Scientist: The binder covers a patch of a bacterial glutathione peroxidase made mostly of loops, with exposed hydrophobic side chains among polar and charged ones.

Target: MSIYSISVQLQDQSFSTLENYSGDVLLIVNTATGCGFTPQYAGLQDLYTTYHSKGFHVLDFPCNQFNEQAPGSDDDINTFCALHYDTTFPRFHKVDVNDENAAPLFTFLKDAKGGLLNDDIKWNFTKFLVNRQGQVIKRYAPQTDPKSIAKDIEALL

Starting 64-residue minibinder: QNESEERLEEKMEQVFEVFLEFIESLFEEVMEEEEKGPLTEEKFFEIFMFHMKWFAKFYKEIFR

In silico complex, binder last:
Amino acid sequence: MSIYSISVQLQDQSFSTLENYSGDVLLIVNTATGCGFTPQYAGLQDLYTTYHSKGFHVLDFPCNQFNEQAPGSDDDINTFCALHYDTTFPRFHKVDVNDENAAPLFTFLKDAKGGLLNDDIKWNFTKFLVNRQGQVIKRYAPQTDPKSIAKDIEALL
Amino acid sequence: QNESEERLEEKMEQVFEVFLEFIESLFEEVMEEEEKGPLTEEKFFEIFMFHMKWFAKFYKEIFR
């Protein structure tokens, strides 16, 4: 199965795929606006601003599964992110990333790059780097500073 | 009751899994730094403290 054929839900509730991102480097992140890790939004925005014109995107997937730290609607999430961090990278409809209702995209990502004991996502701000051919290259722990990912992005551009 | 004990066990399991992921990430950063040259005690402490500060932040949030 290609990552580009996987169904994703947009904030207007419609379903699409990642086909539009074929040929680009992607950083796919599960996020939460109520998390103490939200300062990472600034670093993610810096990566997007720096590399977007060279074929790079940050894909933001809000998730409420970790301590219920992404409450509210897509509009609430968008308002928070605009007000506090002025993010401009694509944000999708809120998803589950673990358990029976996990979004197919995250099932695919976890199968490609698992963790030490199991493949489950462990906390907010877990990141997956995808090359221009749709291959999952690396998984980053929640505390990984987005700035430190820049060298890996450059290697794939 | 049994419910409060189960809730604590679930949180401790989560803490353990997150800790292991943090430690793995810490070791990866140490190995990357060693490829650049001999790792100083100052650089190791900087890396270690960065990861521990974020883990402490996570820990406080899971238990409030």

How do they meet?

Colleague: All structures and outcomes here are model predictions, not experimental findings. The binder's first helix runs past the target's Leu117, Lys122 and Arg139, while its second covers Phe37 and Trp123. Both reach the target's Gln143. Each mutant is made from, and compared with, the incumbent, the best design so far.

Scientist: What do L20F, W54F and E61Q do together?

Colleague: The mutant is predicted to bind far worse. Originally, Leu20 rests on the target's Leu117, Trp54 on its Phe37 and Gln143, and Glu61 hydrogen-bonds to its Gly36, Asn67 and Gln69. The mutant has no reliable placement, and no edit can be singled out.

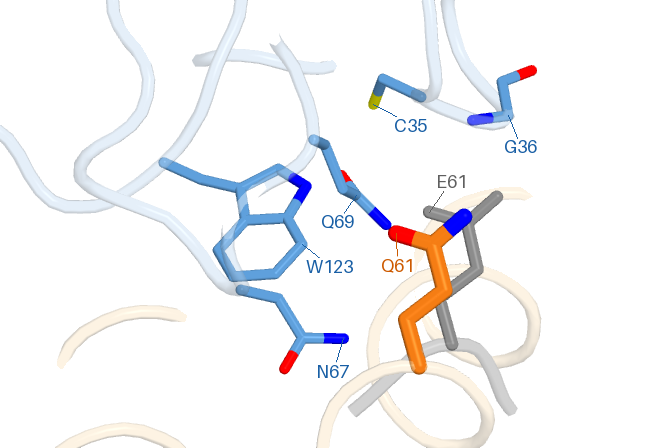
E61Q near the target's Gly36, Asn67 and Gln69, with the old side chain gray, the new one orange and target residues blue. In every panel, a dashed line is a polar contact in that particular model; only those that persist from model to model count as bonds in the text.

Scientist: And K57N alone?

Colleague: Binding is much less likely, by the model, which cannot settle on a complex. Lys57, in the second helix, lies against the target's Gly36 and Phe37. Polar asparagine may be a poor substitute for lysine's hydrocarbon stem there.

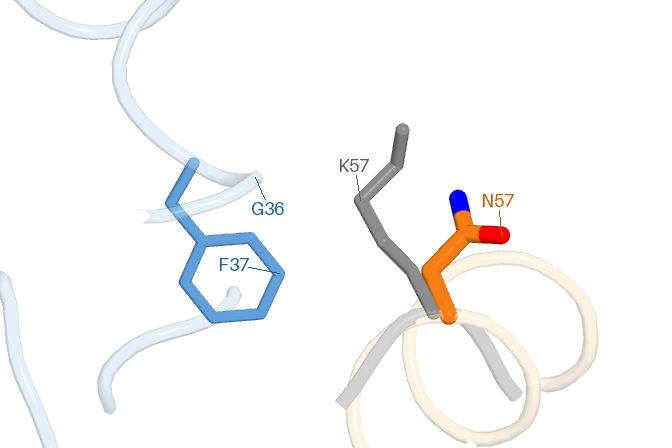
K57N beside the target's Gly36 and Phe37.

Scientist: What about E21Y, F22E and E61N?

Colleague: They are predicted to bind far worse, with no dependable pose. The edits remove Glu21's salt bridge to the target's Arg139, put a charge where Phe22 meets its Phe37 and Pro142, and shorten Glu61. Any could contribute.

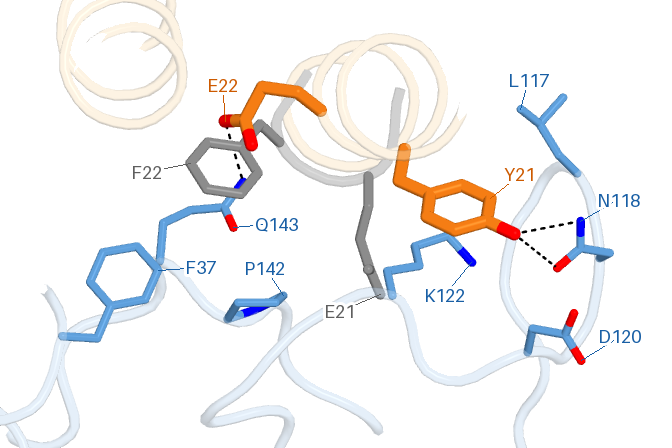
E21Y and F22E near the target's Phe37, Lys122, Pro142 and Gln143.

Scientist: Suppose we take E21G, F22L and K57G?

Colleague: That mutant is less likely to bind, by the model. Gly21 loses the salt bridge and only grazes the target's Lys122, Leu22 just brushes its Gln143, and Gly57 makes no lasting contact. New hydrogen bonds from the binder's Glu24 and Ser25 apparently don't compensate.

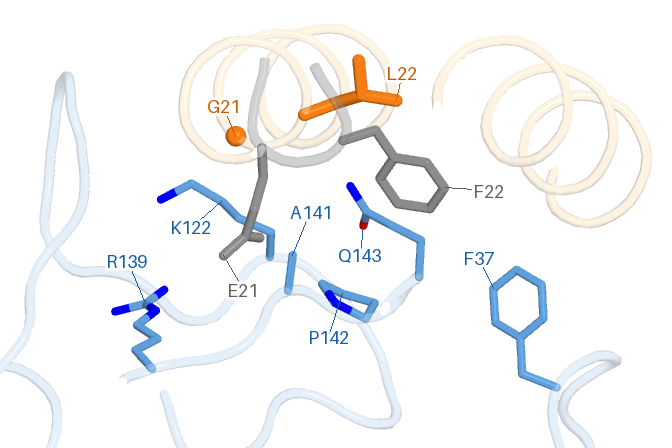
E21G and F22L with the target's Lys122, Arg139 and Gln143.

Scientist: How about F16R, L20K and F22Y?

Colleague: Predicted binding is much worse, and the placement is uncertain. Phe16 and Leu20 both cover the target's Leu117, so two positive charges may suit that greasy spot badly, though Tyr22's part can't be separated.

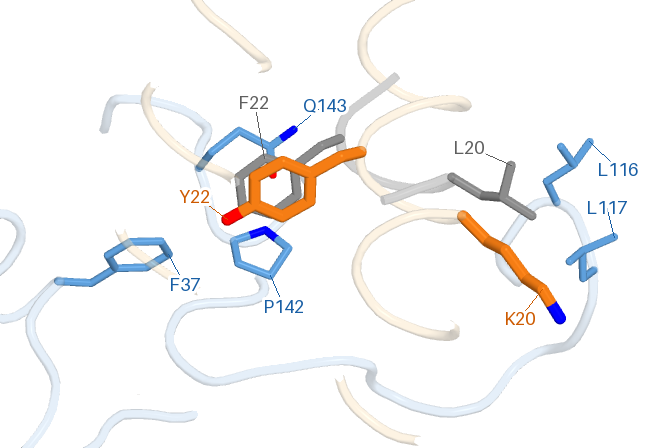
F22Y and L20K near the target's Phe37, Leu117 and Pro142.

Scientist: And L20H by itself?

Colleague: By the model, it is far less likely to bind. No convincing pose remains, which suggests that a polar ring cannot replace leucine's aliphatic contact with the target's Leu117.

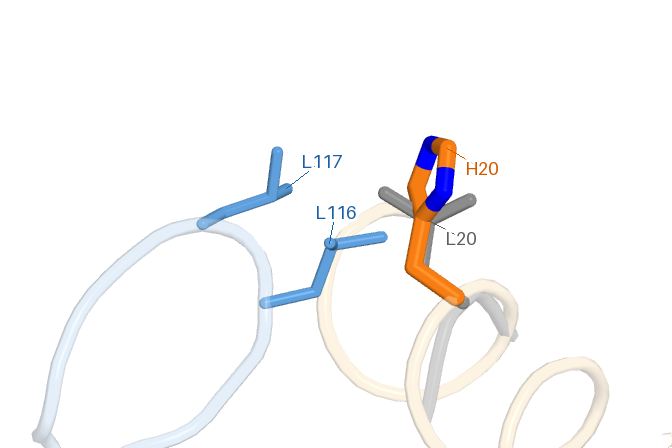
L20H beside the target's Leu116 and Leu117.

Scientist: What does F50Y do?

Colleague: It is predicted to bind better and becomes the incumbent. Phe50, in the second helix, only skims the target's Gln143 and Asp145. Tyr50 packs against Gln143 and hydrogen-bonds to its backbone, so the added hydroxyl probably anchors the ring.

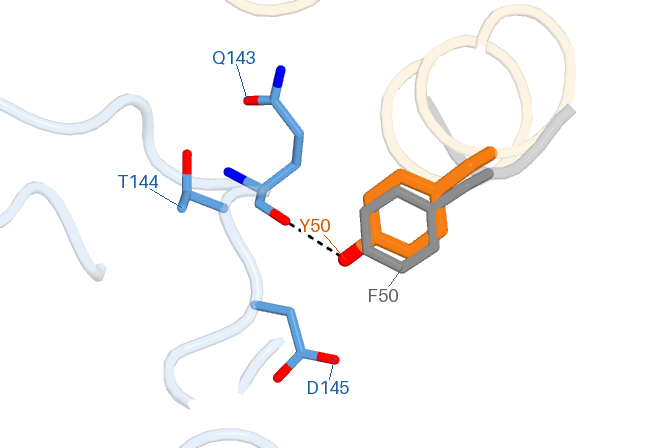
F50Y with the target's Gln143, Thr144 and Asp145.

Scientist: With Tyr50 kept, what of L20E, F22H and E28Q?

Colleague: That combination is predicted to bind far worse, without a trustworthy pose. Glu28 hardly reaches the target's Lys138, so I suspect the polar replacements for Leu20 and Phe22, which both face hydrophobic surface.

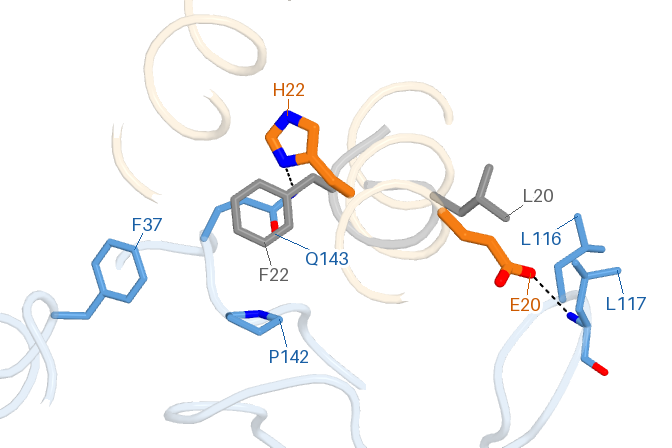
F22H and L20E near the target's Phe37, Leu117 and Pro142.

Scientist: And V18I, L20P and E28K?

Colleague: The model makes binding less likely. Ile18 still meets the target's Lys122, Pro20 touches its Leu116 and Leu117, and Lys28 finds no steady partner. Meanwhile, the binder's Phe22 leaves the target's Phe37 and Pro142, perhaps because proline distorts the first helix.

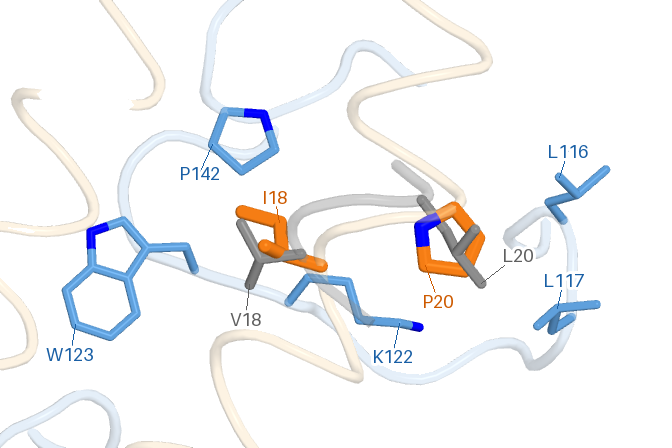
V18I and L20P with the target's Leu116, Leu117 and Lys122.

Scientist: What happens with H51N?

Colleague: Predicted binding is about the same, so the incumbent stays. His51 packs on the target's Gln143 and hydrogen-bonds to it. Asn51 keeps only the bond, which seems sufficient.

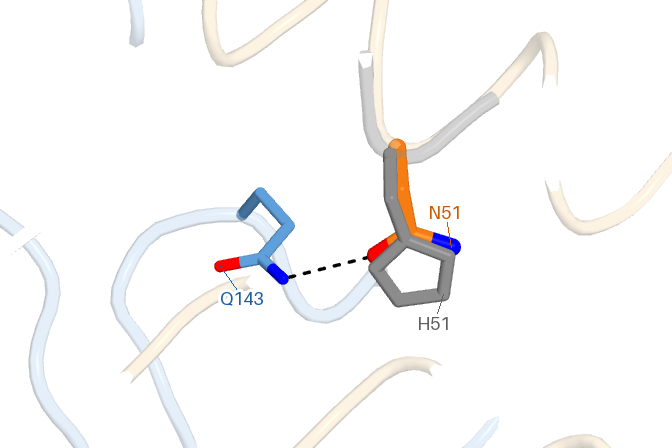
H51N beside the target's Gln143.

Scientist: How do F16L, E24D and E28M fare?

Colleague: They are predicted to bind worse. Leu16 no longer holds onto the target's Leu117, Asp24 grazes its Leu116 as Glu24 does, and Met28 loses a faint contact with its Lys138. The lost phenylalanine packing is a plausible cause, but isn't isolated.

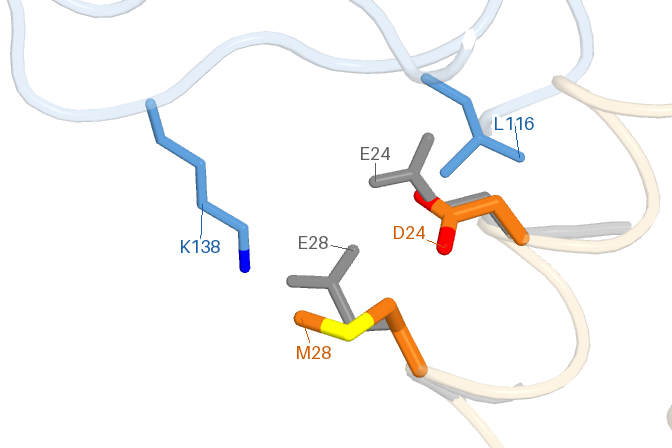
E24D and E28M near the target's Leu116 and Lys138.

Scientist: And E17Q, E24V and E61N?

Colleague: This mutant is far less likely to bind, by the model. Val24 gains packing on the target's Leu116, but Gln17 drops the hydrogen bond to its Asn118, and Asn61 the one to its Gly36 backbone. Three negative charges go at once, so the cause is unclear.

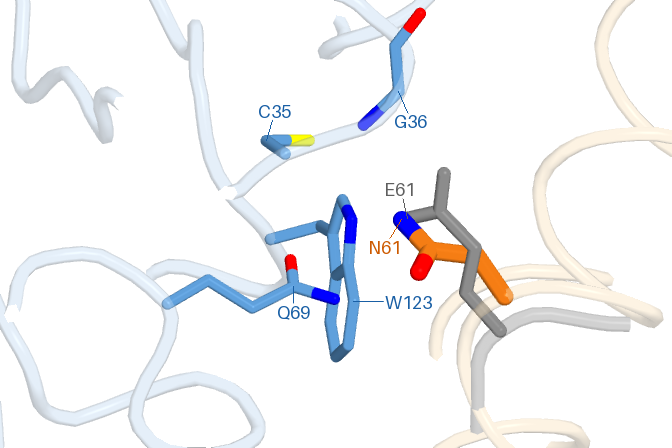
E61N with the target's Gly36, Gln69 and Trp123.

Scientist: What about E21I alone?

Colleague: It is predicted to bind much worse. Isoleucine still packs on the target's Lys122 and Ala141 and gains a backbone hydrogen bond to its Gln143, but cannot form the salt bridge with Arg139. Packing apparently doesn't replace that pairing.

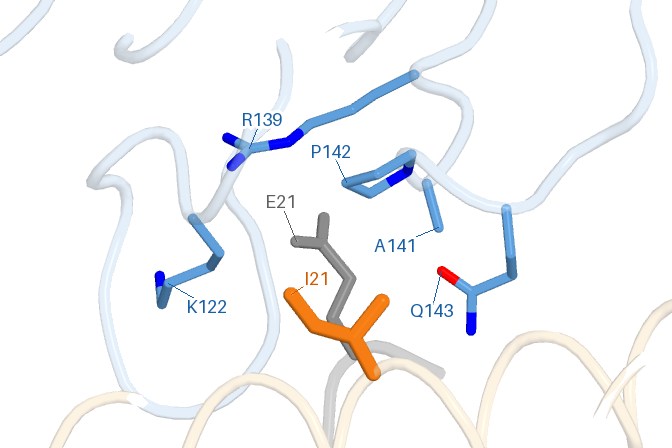
E21I among the target's Lys122, Arg139 and Ala141.

Scientist: And E24M?

Colleague: The likelihood of binding hardly moves, by the model. Methionine turns a glancing contact with the target's Leu116 into real packing, without evident benefit, so Glu24 stays.

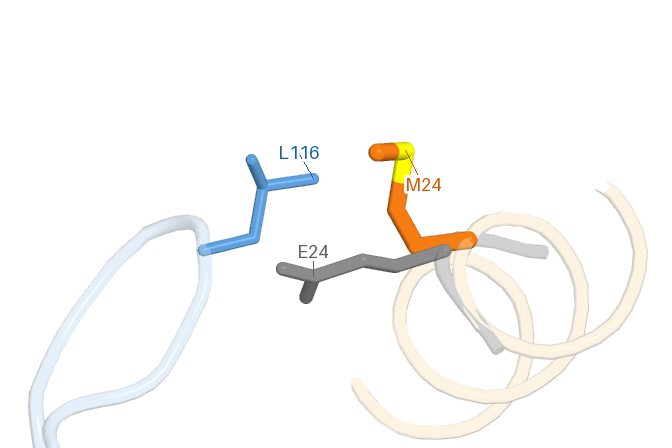
E24M beside the target's Leu116.

Scientist: What does E21D do?

Colleague: Binding is predicted to be far worse. Aspartate keeps the charge and touches the target's Lys122, but loses its Arg139, Ala141 and Pro142. The binder's neighboring Phe22 sheds contacts too. Being one carbon shorter, the acid probably cannot reach the arginine.

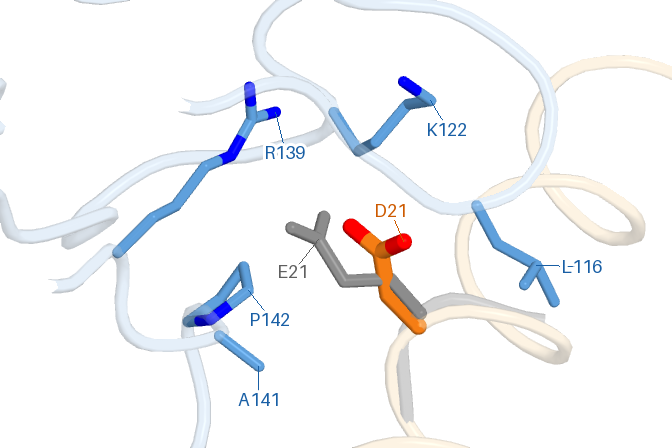
E21D near the target's Lys122, Arg139 and Pro142.

Scientist: How about F22M, H51N and E61D?

Colleague: The mutant is more likely to bind, by the model, and all three edits enter the incumbent. Met22 and Asn51 still engage the target's Gln143, although Met22 gives up its Phe37 and Pro142. Asp61 keeps the hydrogen bonds to its Gly36 and Gln69 but not Asn67. The binder's Gln14 and Glu24 gain bonds to the target's backbone, while other contacts go. A subtle reseating may help, but no single edit earns the credit.

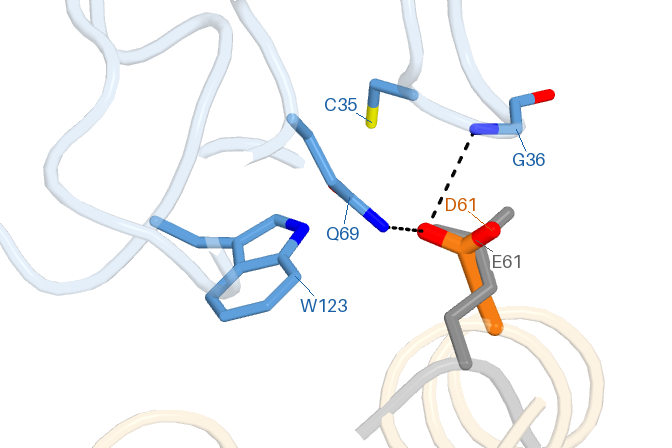
E61D with the target's Gly36, Gln69 and Trp123.

Scientist: From there, what of V18T, K57V and I62L?

Colleague: Predicted binding is essentially unchanged, so they aren't kept. Thr18 adds a hydrogen bond to the target's Lys122 backbone, Val57 covers its Gly36 as well as Phe37, and Leu62 stays on its Trp123 but loses a backbone bond to Asn67. Gains and losses may cancel.

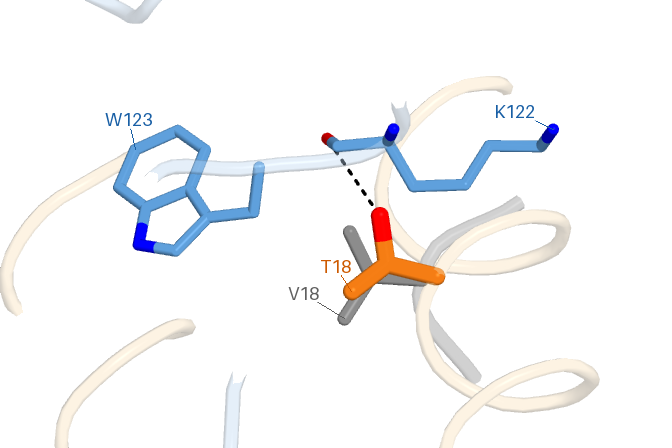
V18T beside the target's Lys122 and Trp123.

Scientist: And I62L on its own?

Colleague: It is about as likely to bind as the incumbent, by the model, and Ile62 stays. Leucine preserves the packing on the target's Trp123 and the backbone bond to its Asn67, and adds packing there. Either isomer seems to fit.

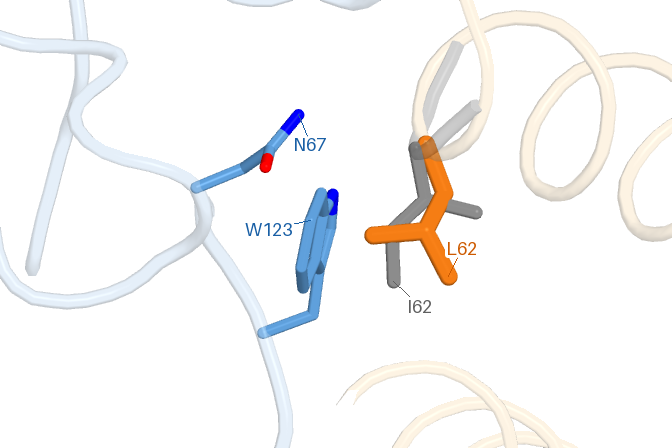
I62L with the target's Asn67 and Trp123.

Scientist: What about E21Y, D61G and I62F?

Colleague: They are predicted to bind far worse. Tyr21 packs more widely but trades the salt bridge with the target's Arg139 for a hydrogen bond. Gly61 loses the bonds to its Gly36 and Gln69, while Phe62 keeps isoleucine's contacts. Losing the two acids is the likeliest explanation.

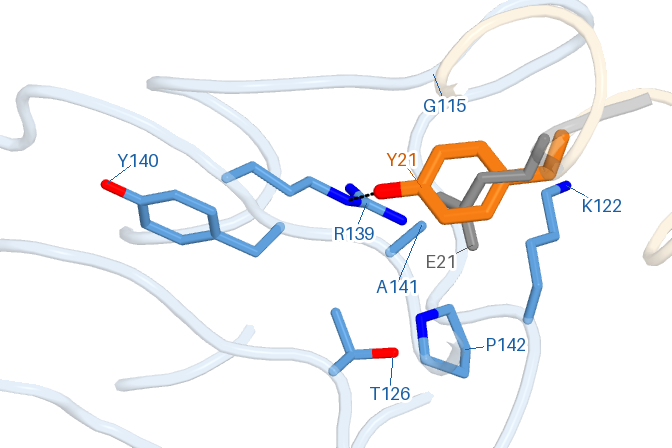
E21Y among the target's Gly115, Lys122, Arg139 and Pro142.

Scientist: Which design is best overall?

Colleague: The one carrying F22M, F50Y, H51N and E61D. It has a confidently modelled interface and is predicted to bind far better than the start.

Its sequence: QNESEERLEEKMEQVFEVFLEMIESLFEEVMEEEEKGPLTEEKFFEIFMYNMKWFAKFYKDIFR

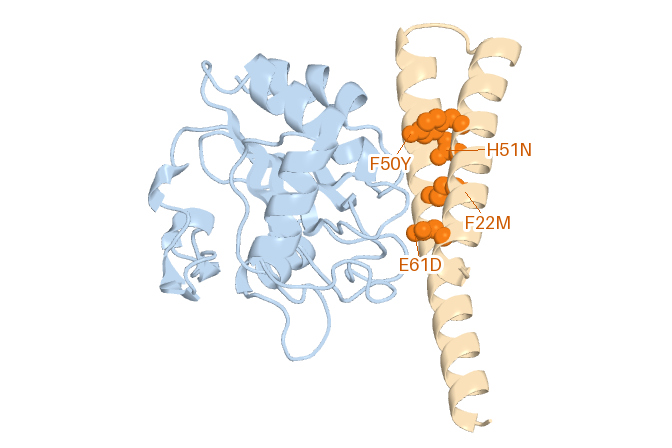
The final complex, with the target pale blue, the binder pale orange and side chains that differ from the start as orange spheres.

Scientist: So what does this target want from a binder?

Colleague: The predictions favor glutamate at binder position 21, with the charge and reach to pair with the target's Arg139, and leucine at 20 against its Leu117. Around the target's Gln143, they favor tyrosine at 50, with histidine or asparagine at 51 and phenylalanine or methionine at 22. The binder's Trp54 and Phe58 cover the target's Phe37, though neither is tested alone, and isoleucine or leucine at 62 suits its Trp123. Position 57 seems to need some hydrocarbon, as in lysine or valine, and 61 an acid that bonds to the target's Gly36 and Gln69, though that evidence comes from combined edits.

They disfavor shortening or neutralizing Glu21, polar side chains at 20, and asparagine at 57. Extra packing alone, as with Met24, brings no predicted gain.